# Editing a nanobody against RelE

The starting design is a 125-residue nanobody that the model cannot place on its target with any confidence. That target is RelE from Streptosporangiales, the mRNA-degrading endonuclease of a RelBE toxin-antitoxin system. Every structure and effect on binding here is a computational call from a structure prediction model, not a measurement.

Target sequence: MTYKFDGFHGRALYELNGLPEHVRNGPLVERLLQLLESPWDAVPERPGQSMVRHAFFGEDDQGMLTFVVHDQTETLRIVDILWVG

Starting nanobody: QVQLVESGGGSVQAGGSLRLSCAASGTTSSIFRVGWFRQAPGKEREGVAALYVIFGISYYADSVKGRFTVSLDNAKNTVYLQMNSLKPEDTALYYCAAIDKSNIRNLGWNGFQYWGQGTQVTVSA

Structure prediction before any mutation:
Amino acid sequence: MTYKFDGFHGRALYELNGLPEHVRNGPLVERLLQLLESPWDAVPERPGQSMVRHAFFGEDDQGMLTFVVHDQTETLRIVDILWVG
Amino acid sequence: QVQLVESGGGSVQAGGSLRLSCAASGTTSSIFRVGWFRQAPGKEREGVAALYVIFGISYYADSVKGRFTVSLDNAKNTVYLQMNSLKPEDTALYYCAAIDKSNIRNLGWNGFQYWGQGTQVTVSA
Repeated sequence: MTYKFDGFHGRALYELNGLPEHVRNGPLVERLLQLLESPWDAVPERPGQSMVRHAFFGEDDQGMLTFVVHDQTETLRIVDILWVG
Repeated sequence: QVQLVESGGGSVQAGGSLRLSCAASGTTSSIFRVGWFRQAPGKEREGVAALYVIFGISYYADSVKGRFTVSLDNAKNTVYLQMNSLKPEDTALYYCAAIDKSNIRNLGWNGFQYWGQGTQVTVSA
């Protein structure tokens, strides 16, 4: 893994606890592992904002992670989780 | 490379509680997932509880959800299983198990590489 996980922060802490267990233990973990290897494959949340990105997860993109990439420390932290399913 | 030693087993009456401990030693900094399995006589070993260390995400077998809690003390390299509201069907030999980062892509109850020798839990009616 290239980047280190910096935890769940802000709304993501609340939203993590609201996810079904099969989502947390499956597609969420799988996507987090992928992001730690390649955080830049996700898209910026807004134009001109390079640090804050979002990535879809789940079979039909039912979930979306919003995360912050901090390049100097090589860390990634989750700030928002959306699950529609 | 990683050694796991369980303790805390014993006999208890139904409705009681026990706390199992698993001391990890060796190259423990590479451990990605830790968990607990159990095996009753004549049955297959089954997963009980596990924790993704770096994410702090835990998961449980349906039969123990709400009664058992897995946790980790990083300073002591020790994994705990808190077992509450014990039932006779929880009687089994309980094993601590771990996955290091070389086997990171296995999800669920698969791919555990390191195993302790087990600690017996017996729950009387």

Numbering runs sequentially along each chain rather than following an antibody scheme. All edits are in the nanobody's binding loops, CDR1 to CDR3. Each design is built on and compared with the current lead, initially the starting nanobody.

## p.Ile57Val, p.Tyr59Trp and p.Arg105Lys

What comes of shortening Ile57 and enlarging Tyr59 in CDR2, while swapping Arg105 in CDR3 for lysine? None has a known target partner.

The design ranks worse and is dropped. Its placement stays uncertain, so contacts cannot explain why.

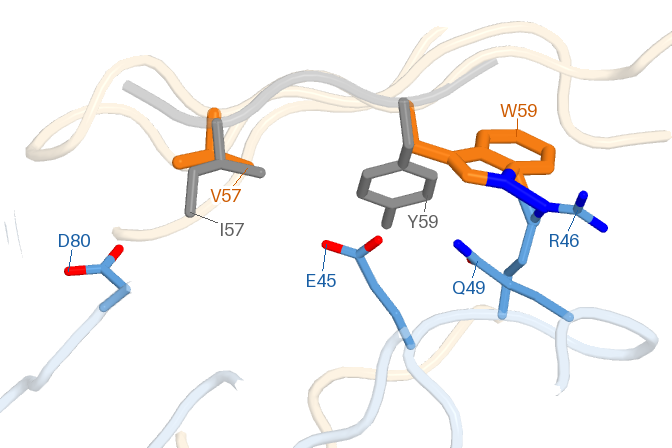
Close-up of p.Ile57Val and p.Tyr59Trp near target Glu45, Arg46, Gln49 and Asp80, with the old binder overlaid on the new pose, old side chains gray, new ones orange and target residues blue. Only one of the repeated predictions is pictured each time, with dashes for its possible hydrogen bonds; only those that persist from model to model count as bonds in the text.

## p.Tyr52Ser, p.Ile54Val and p.Tyr59Ile

Does CDR2 gain from smaller side chains at Tyr52, Ile54 and Tyr59, whose contacts are unknown?

By the model, this design is less likely to bind. It finds no settled position, and the lead stays.

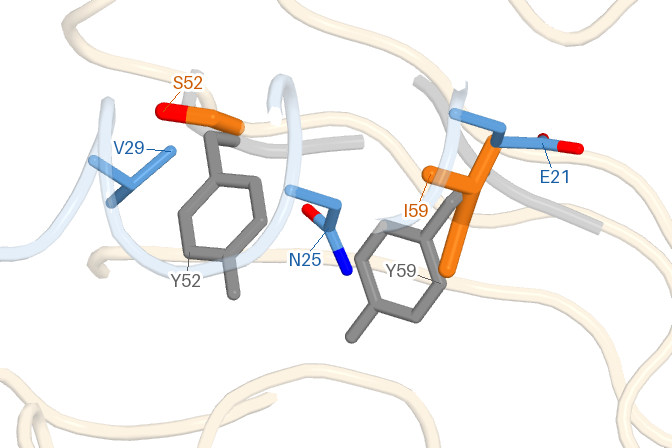
Close-up of p.Tyr59Ile and p.Tyr52Ser with target Glu21, Asn25 and Val29.

## p.Tyr59Arg and p.Arg105Gln

What if CDR2 gains a positive charge at Tyr59 and CDR3 loses one at Arg105, neither having an established contact?

The pair is predicted to be deleterious and is discarded. No dependable interface emerges to suggest a cause.

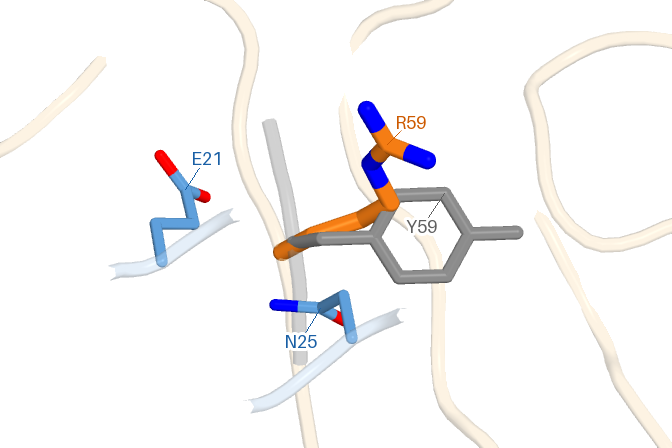
Close-up of p.Tyr59Arg with target Glu21 and Asn25.

## p.Phe32Trp and p.Tyr52Met

How does a bigger ring at Phe32 in CDR1 combine with a flexible methionine at Tyr52 in CDR2? Neither has a reliable partner.

The combination ranks below the starting design, which remains the lead. The binding geometry is still unresolved.

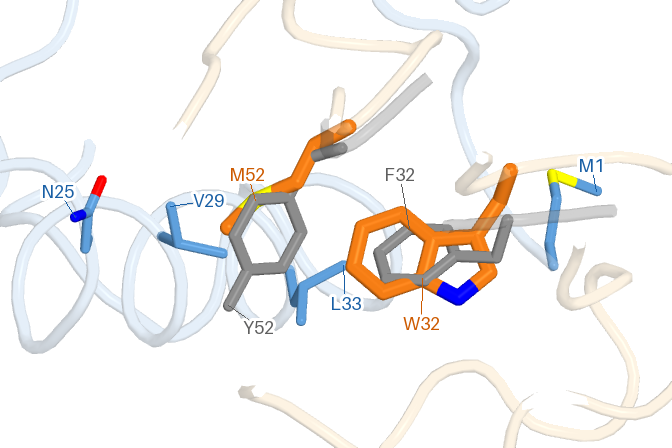
Close-up of p.Tyr52Met and p.Phe32Trp with target Met1, Asn25, Val29 and Leu33.

## p.Ile57Asn

Can a polar amide replace the hydrophobic Ile57 of CDR2, whose surroundings are undefined?

Binding is predicted to be weaker, so isoleucine stays. The pose is too uncertain to reveal why.

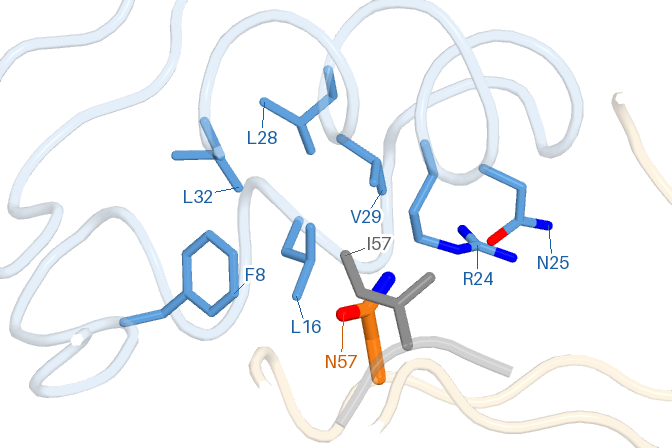
Close-up of p.Ile57Asn with target residues including Phe8, Leu16, Arg24, Asn25 and Val29.

## p.Tyr52Val

What happens when Tyr52, with no known partner, becomes a compact, branched valine?

This design is far more likely to bind, by the model, and becomes the current lead. The nanobody now docks confidently, with its Val52 against Val29 in a target helix. A nonpolar side chain plausibly suits that neighbor better than a hydroxyl-tipped one. Shape probably matters too, since methionine did not help when paired with p.Phe32Trp.

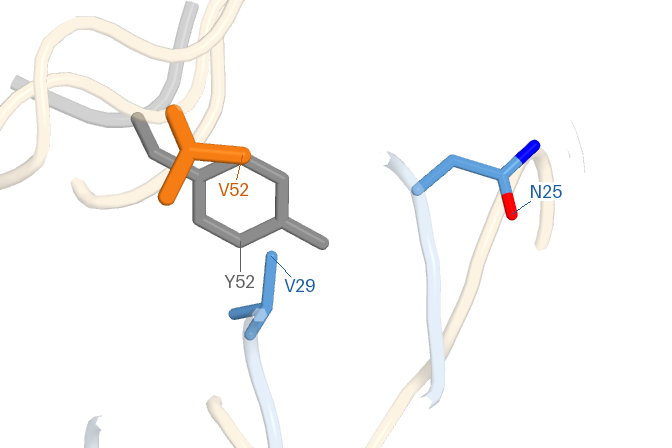
Close-up of p.Tyr52Val with target Asn25 and Val29.

## p.Val52Thr and p.Phe55Ala

In CDR2, Val52 touches target Val29, while Phe55 nestles among target Phe5, Val29, Leu32, Leu33 and Leu36. What follows from making the first polar and the second small?

The edits are predicted to destabilize the complex severely and are rejected. The defined pose disappears. Removing a ring from that hydrophobic patch is a likely cause, though threonine's hydroxyl may contribute.

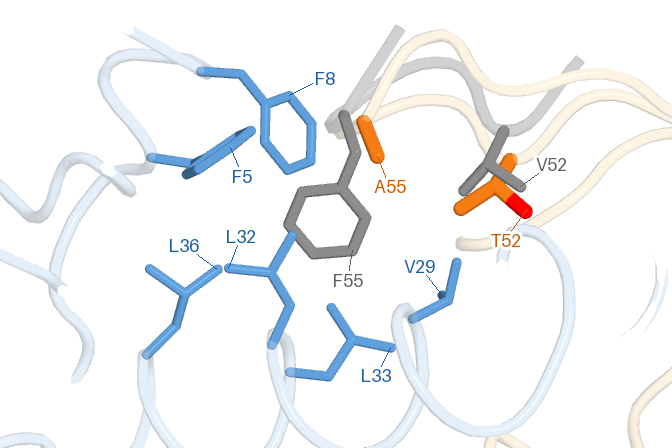
Close-up of p.Phe55Ala and p.Val52Thr with target Phe5, Phe8, Val29, Leu32, Leu33 and Leu36.

## p.Lys101Arg and p.Gly111Asn

Do edits matter at Lys101 and Gly111, CDR3 residues that make no consistent contact with the target?

The design ranks worse, leaving the lead unchanged. The new residues have no regular partners either, so any effect is presumably indirect, perhaps through loop shape.

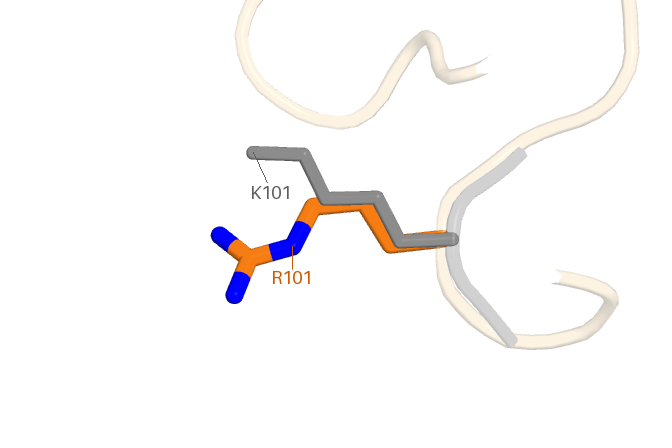
Close-up of p.Lys101Arg, with no target residue near enough to draw.

## p.Phe32Leu and p.Val52Phe

Phe32 in CDR1 rests on target Val29 and Leu33, and Val52 in CDR2 shares that Val29. What if the aromatic ring moves from one loop to the other?

The exchange is predicted to be beneficial and becomes the current lead. Leu32 only grazes target Leu33, but Phe52 covers target Asn25 as well as Val29.

The nanobody's other contacts shift too. Arg33 trades its hydrogen bond to the backbone of target Asn25 for one to the side chain, and Ile54 reaches target Phe5. Ile57 exchanges target Leu28 for Asn25, while Ser58 loses its backbone bond to target Arg24. The smaller residue at 32 may make room for the ring at 52, but neither edit is tested alone.

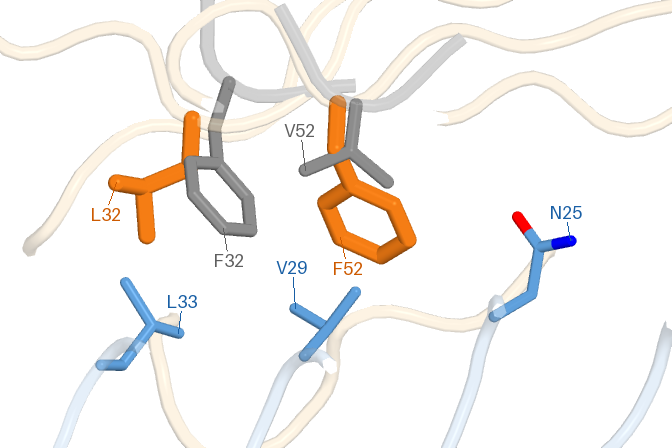
Close-up of p.Val52Phe and p.Phe32Leu with target Asn25, Val29 and Leu33.

## p.Leu32Tyr and p.Phe52Leu

Leu32 skims target Leu33, and Phe52 lies across target Asn25 and Val29. Can CDR1 carry the ring again, as tyrosine, with leucine in CDR2?

Predicted binding is much weaker, and the lead stands. The model no longer settles on a placement. Leucine may fit the helix poorly, or tyrosine may crowd it.

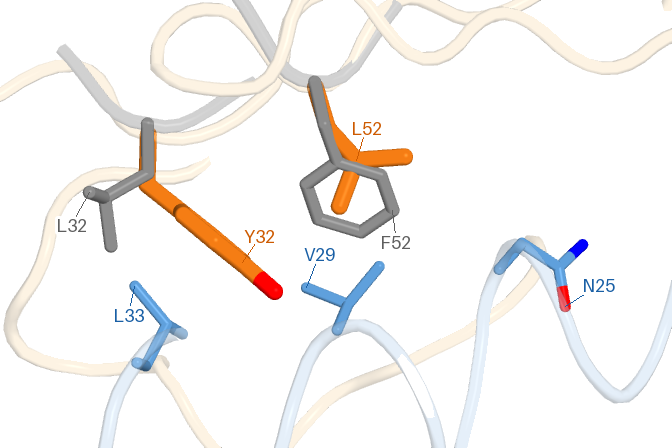
Close-up of p.Phe52Leu and p.Leu32Tyr with target Asn25, Val29 and Leu33.

## p.Arg33Thr

Arg33 in CDR1 hydrogen-bonds to target Asn25. Will a short polar side chain serve?

This single edit is predicted to be strongly deleterious, so arginine is retained. The docking becomes uncertain. Threonine can form hydrogen bonds, but it probably lacks the reach to make this one.

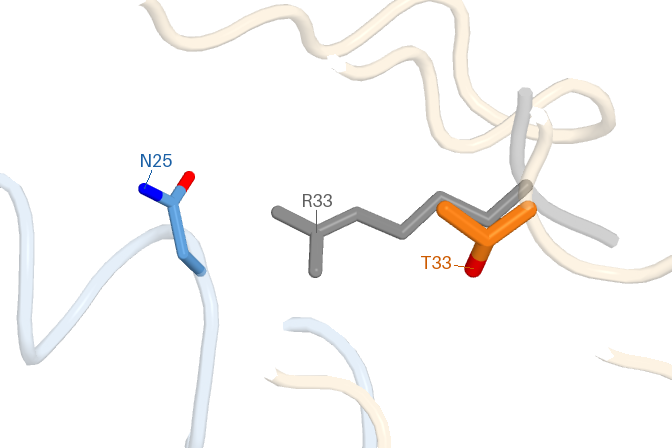
Close-up of p.Arg33Thr with target Asn25.

## p.Phe55Lys and p.Ser58Lys

Phe55 fills the hydrophobic patch around target Phe5 and Leu32, while Ser58 bonds through its backbone to target Asn25. How do lysines fare at both CDR2 positions?

The design ranks far worse and is set aside, with no trustworthy pose remaining. Burying a charge among nonpolar residues is costly, which makes Lys55 the likelier cause, although the edits are not separated.

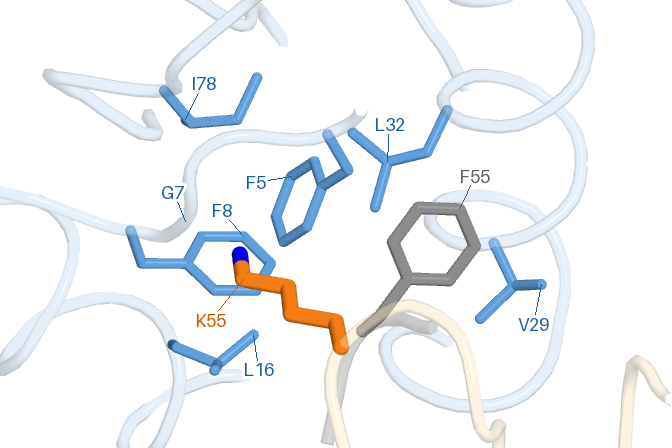
Close-up of p.Phe55Lys, with the variant overlaid on the earlier design's pose, among target residues including Phe5, Phe8, Val29 and Leu32.

## p.Arg33Lys and p.Phe52Met

Arg33 hydrogen-bonds to target Asn25, and Phe52 covers that residue and target Val29. Can replacements that keep the charge and the hydrophobicity do the same jobs?

The model finds binding far less likely, so the lead holds. Lys33 keeps a hydrogen bond to target Asn25, but Met52 touches only target Val29. The nanobody's Ile57 leaves target Arg24 and Asn25, Ser58 moves its backbone bond to that Arg24, and Tyr59 also engages it. CDR2 seems to slip along the helix, and the new contacts apparently do not compensate.

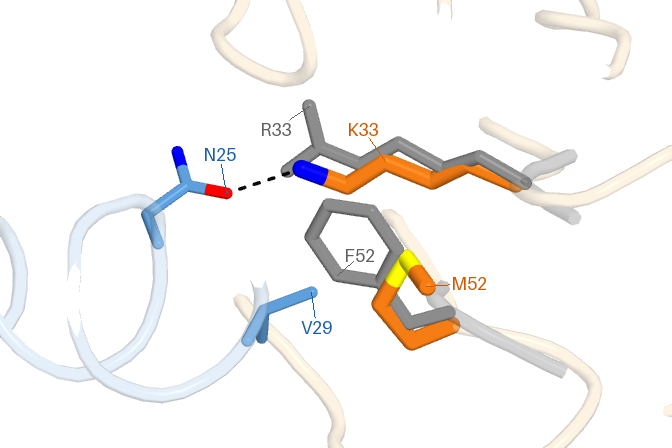
Close-up of p.Phe52Met and p.Arg33Lys with target Asn25 and Val29.

## p.Phe52Tyr and p.Ile104Val

Phe52 sits over target Asn25 and Val29, and Ile104 in CDR3 presses on target Leu33. What is the effect of adding a hydroxyl to one and trimming the other?

The complex is predicted to be greatly destabilized, and neither edit is kept. Tyr52 preserves the ring's contacts and adds a hydrogen bond to the backbone of target Asn25, while Val104 only brushes target Leu33. The extra bond may not repay the cost of burying a hydroxyl and loosening CDR3.

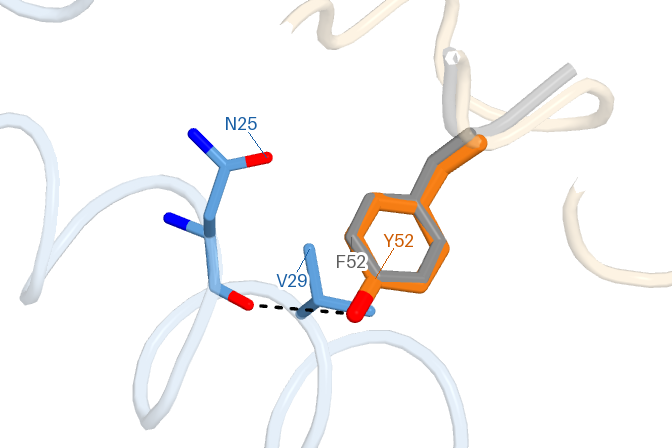
Close-up of p.Phe52Tyr with target Asn25 and Val29.

## p.Phe52Tyr and p.Asn106Gly

What if the ring over target Asn25 and Val29 again becomes tyrosine, now alongside glycine at Asn106, a CDR3 residue with no lasting target contact?

This pairing ranks far below the lead and is dropped. Its position on the target is unclear. Tyrosine is common to both setbacks and to the starting design, which implicates the hydroxyl, though glycine could also loosen CDR3.

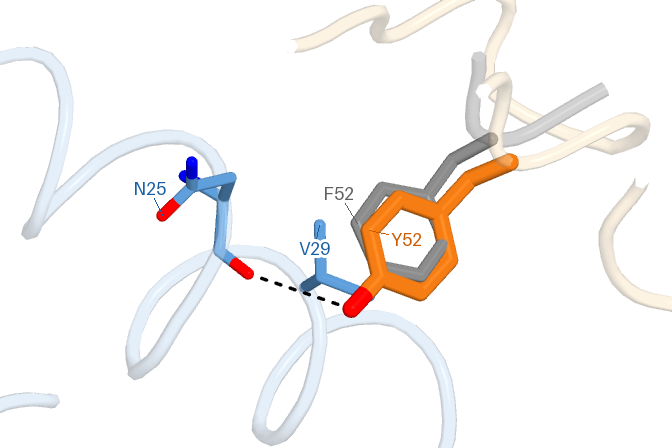
Close-up of p.Phe52Tyr, from the design carrying p.Asn106Gly, with target Asn25 and Val29.

## p.Phe52His

Can histidine's smaller, polar ring take over the contacts of Phe52 with target Asn25 and Val29?

The nanobody is predicted to bind far more weakly, so phenylalanine stays. The model loses confidence in the pose. With nothing else changed, this suggests that a ring alone is insufficient and that the spot favors a nonpolar one.

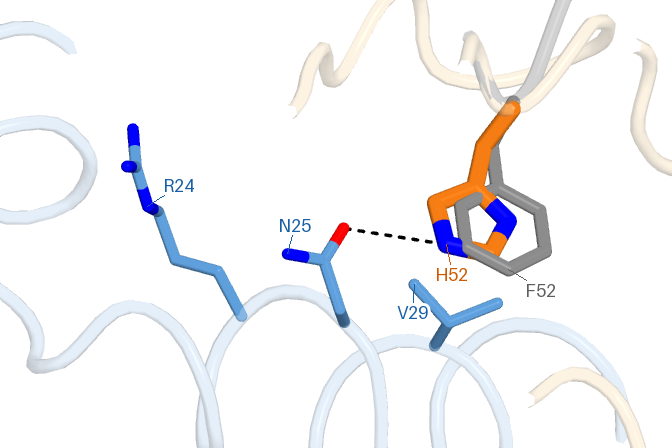
Close-up of p.Phe52His with target Arg24, Asn25 and Val29.

## p.Ile54Leu, p.Ser58Asn and p.Tyr59Met

Along CDR2, Ile54 touches target Phe5, the Ser58 backbone bonds to target Asn25, and Tyr59 leans on target Glu21. How does the loop respond to changing all three?

The design is predicted to bind more tightly and becomes the current lead. Leu54 lightly touches target Phe5, Leu33 and Leu36, and Asn58 keeps the backbone bond. Met59 meets both Glu21 and Asn25 of the target. Broader coverage of the helices may explain the gain, but no single edit can be credited.

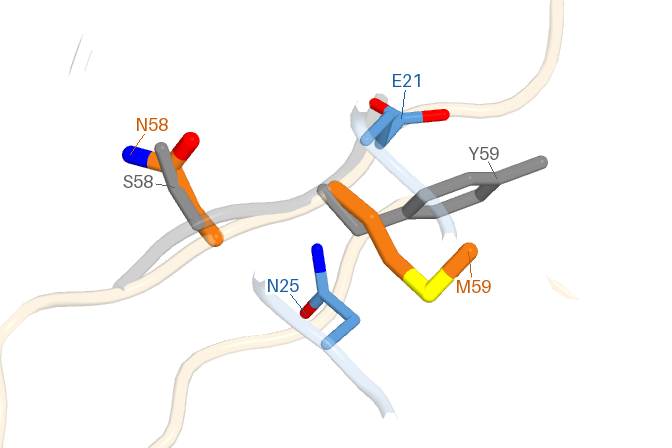
Close-up of p.Ser58Asn and p.Tyr59Met with target Glu21 and Asn25.

## p.Leu54Pro, p.Asn58Phe and p.Ile104Val

Leu54 skims target Phe5, Leu33 and Leu36, the Asn58 backbone holds target Asn25, and Ile104 contacts target Leu33. What do a rigid proline, a bulky ring and a shorter valine bring?

Together they are predicted to be deleterious and are not adopted. Phe58 maintains the backbone bond, but Pro54 grazes only target Phe5 and Val104 scarcely reaches target Leu33. The nanobody's Ile57 also loses target Asn25 and Val29. Thinner hydrophobic packing is a reasonable explanation.

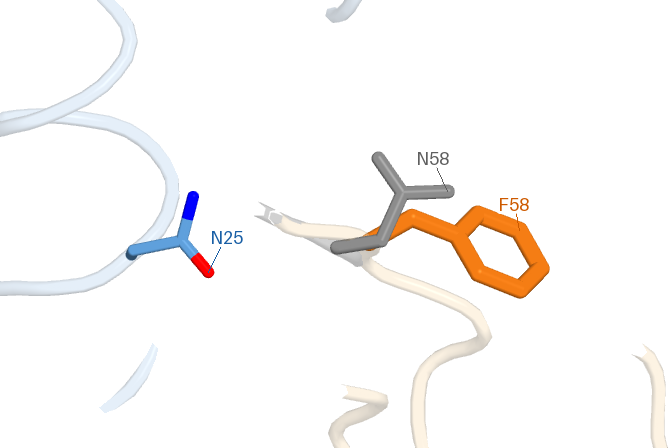
Close-up of p.Asn58Phe with target Asn25.

## p.Phe52Ile and p.Phe55Trp

Phe52 spans target Asn25 and Val29, and Phe55 occupies the patch around target Phe5 and Leu32. Will other hydrophobic shapes fit these CDR2 sites?

Binding is much less likely, by the model, and the lead is unchanged. No clear docking survives. Tryptophan may overfill the patch, or isoleucine may fail to replace the flat ring.

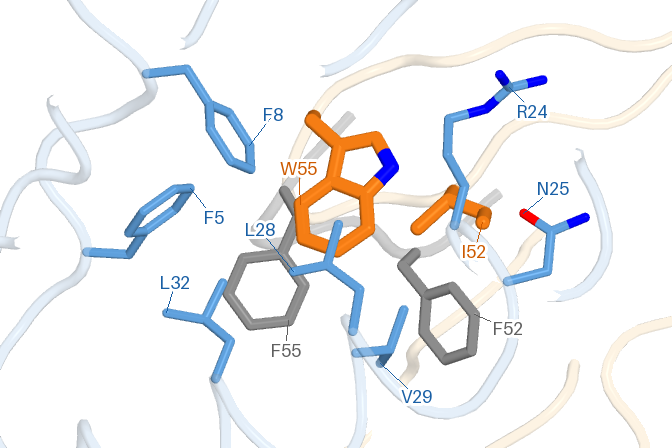
Close-up of p.Phe55Trp and p.Phe52Ile with target residues including Phe5, Phe8, Asn25, Val29 and Leu32.

## The resulting nanobody

The best design overall carries p.Phe32Leu, p.Tyr52Phe, p.Ile54Leu, p.Ser58Asn and p.Tyr59Met relative to the start. It ranks far better than the starting nanobody and has a confidently predicted interface.

Final sequence: QVQLVESGGGSVQAGGSLRLSCAASGTTSSILRVGWFRQAPGKEREGVAALFVLFGINMYADSVKGRFTVSLDNAKNTVYLQMNSLKPEDTALYYCAAIDKSNIRNLGWNGFQYWGQGTQVTVSA

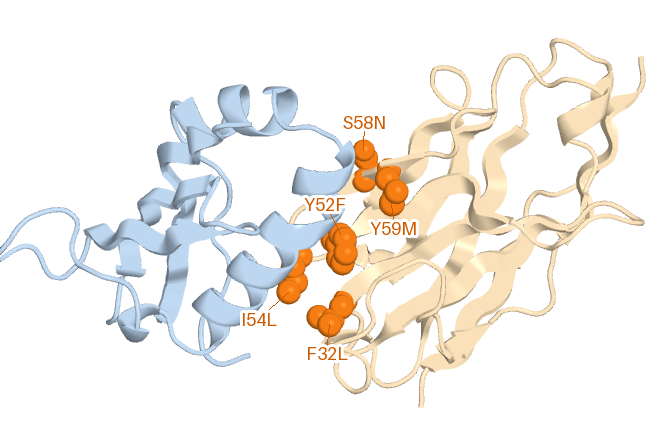
The whole final complex, with the target pale blue, the nanobody pale orange and side chains that differ from the start as orange spheres.

## What this target wants from a binder

The predictions favor covering the target's helical surface from Glu21 to Leu36, together with its loop residues Phe5 and Phe8, mainly through CDR2.

The core is hydrophobic. The nanobody's Phe55 sits among target Phe5, Val29, Leu32, Leu33 and Leu36, and its Ile57 meets target Phe8, Leu16, Arg24, Asn25 and Val29. Position 52 favors a nonpolar side chain of the right shape over target Val29: valine alongside Phe32 or, better, phenylalanine alongside Leu32. From CDR3, Ile104 covers target Leu33.

Polar contacts center on target Asn25 and Glu21. The nanobody's long Arg33 side chain and Asn58 backbone hydrogen-bond to that Asn25, and its flexible Met59 lies against both. In the framework, the Tyr60 backbone bonds to target Glu21 and Lys65 forms a salt bridge with it, though no edit tests either.

The predictions argue against shortening Arg33 or placing a polar side chain at 52. Designs that replace Phe55 or trim Ile104 also rank worse, though always with other edits present. An added hydrogen bond or a chemically similar replacement does not guarantee a good predicted fit.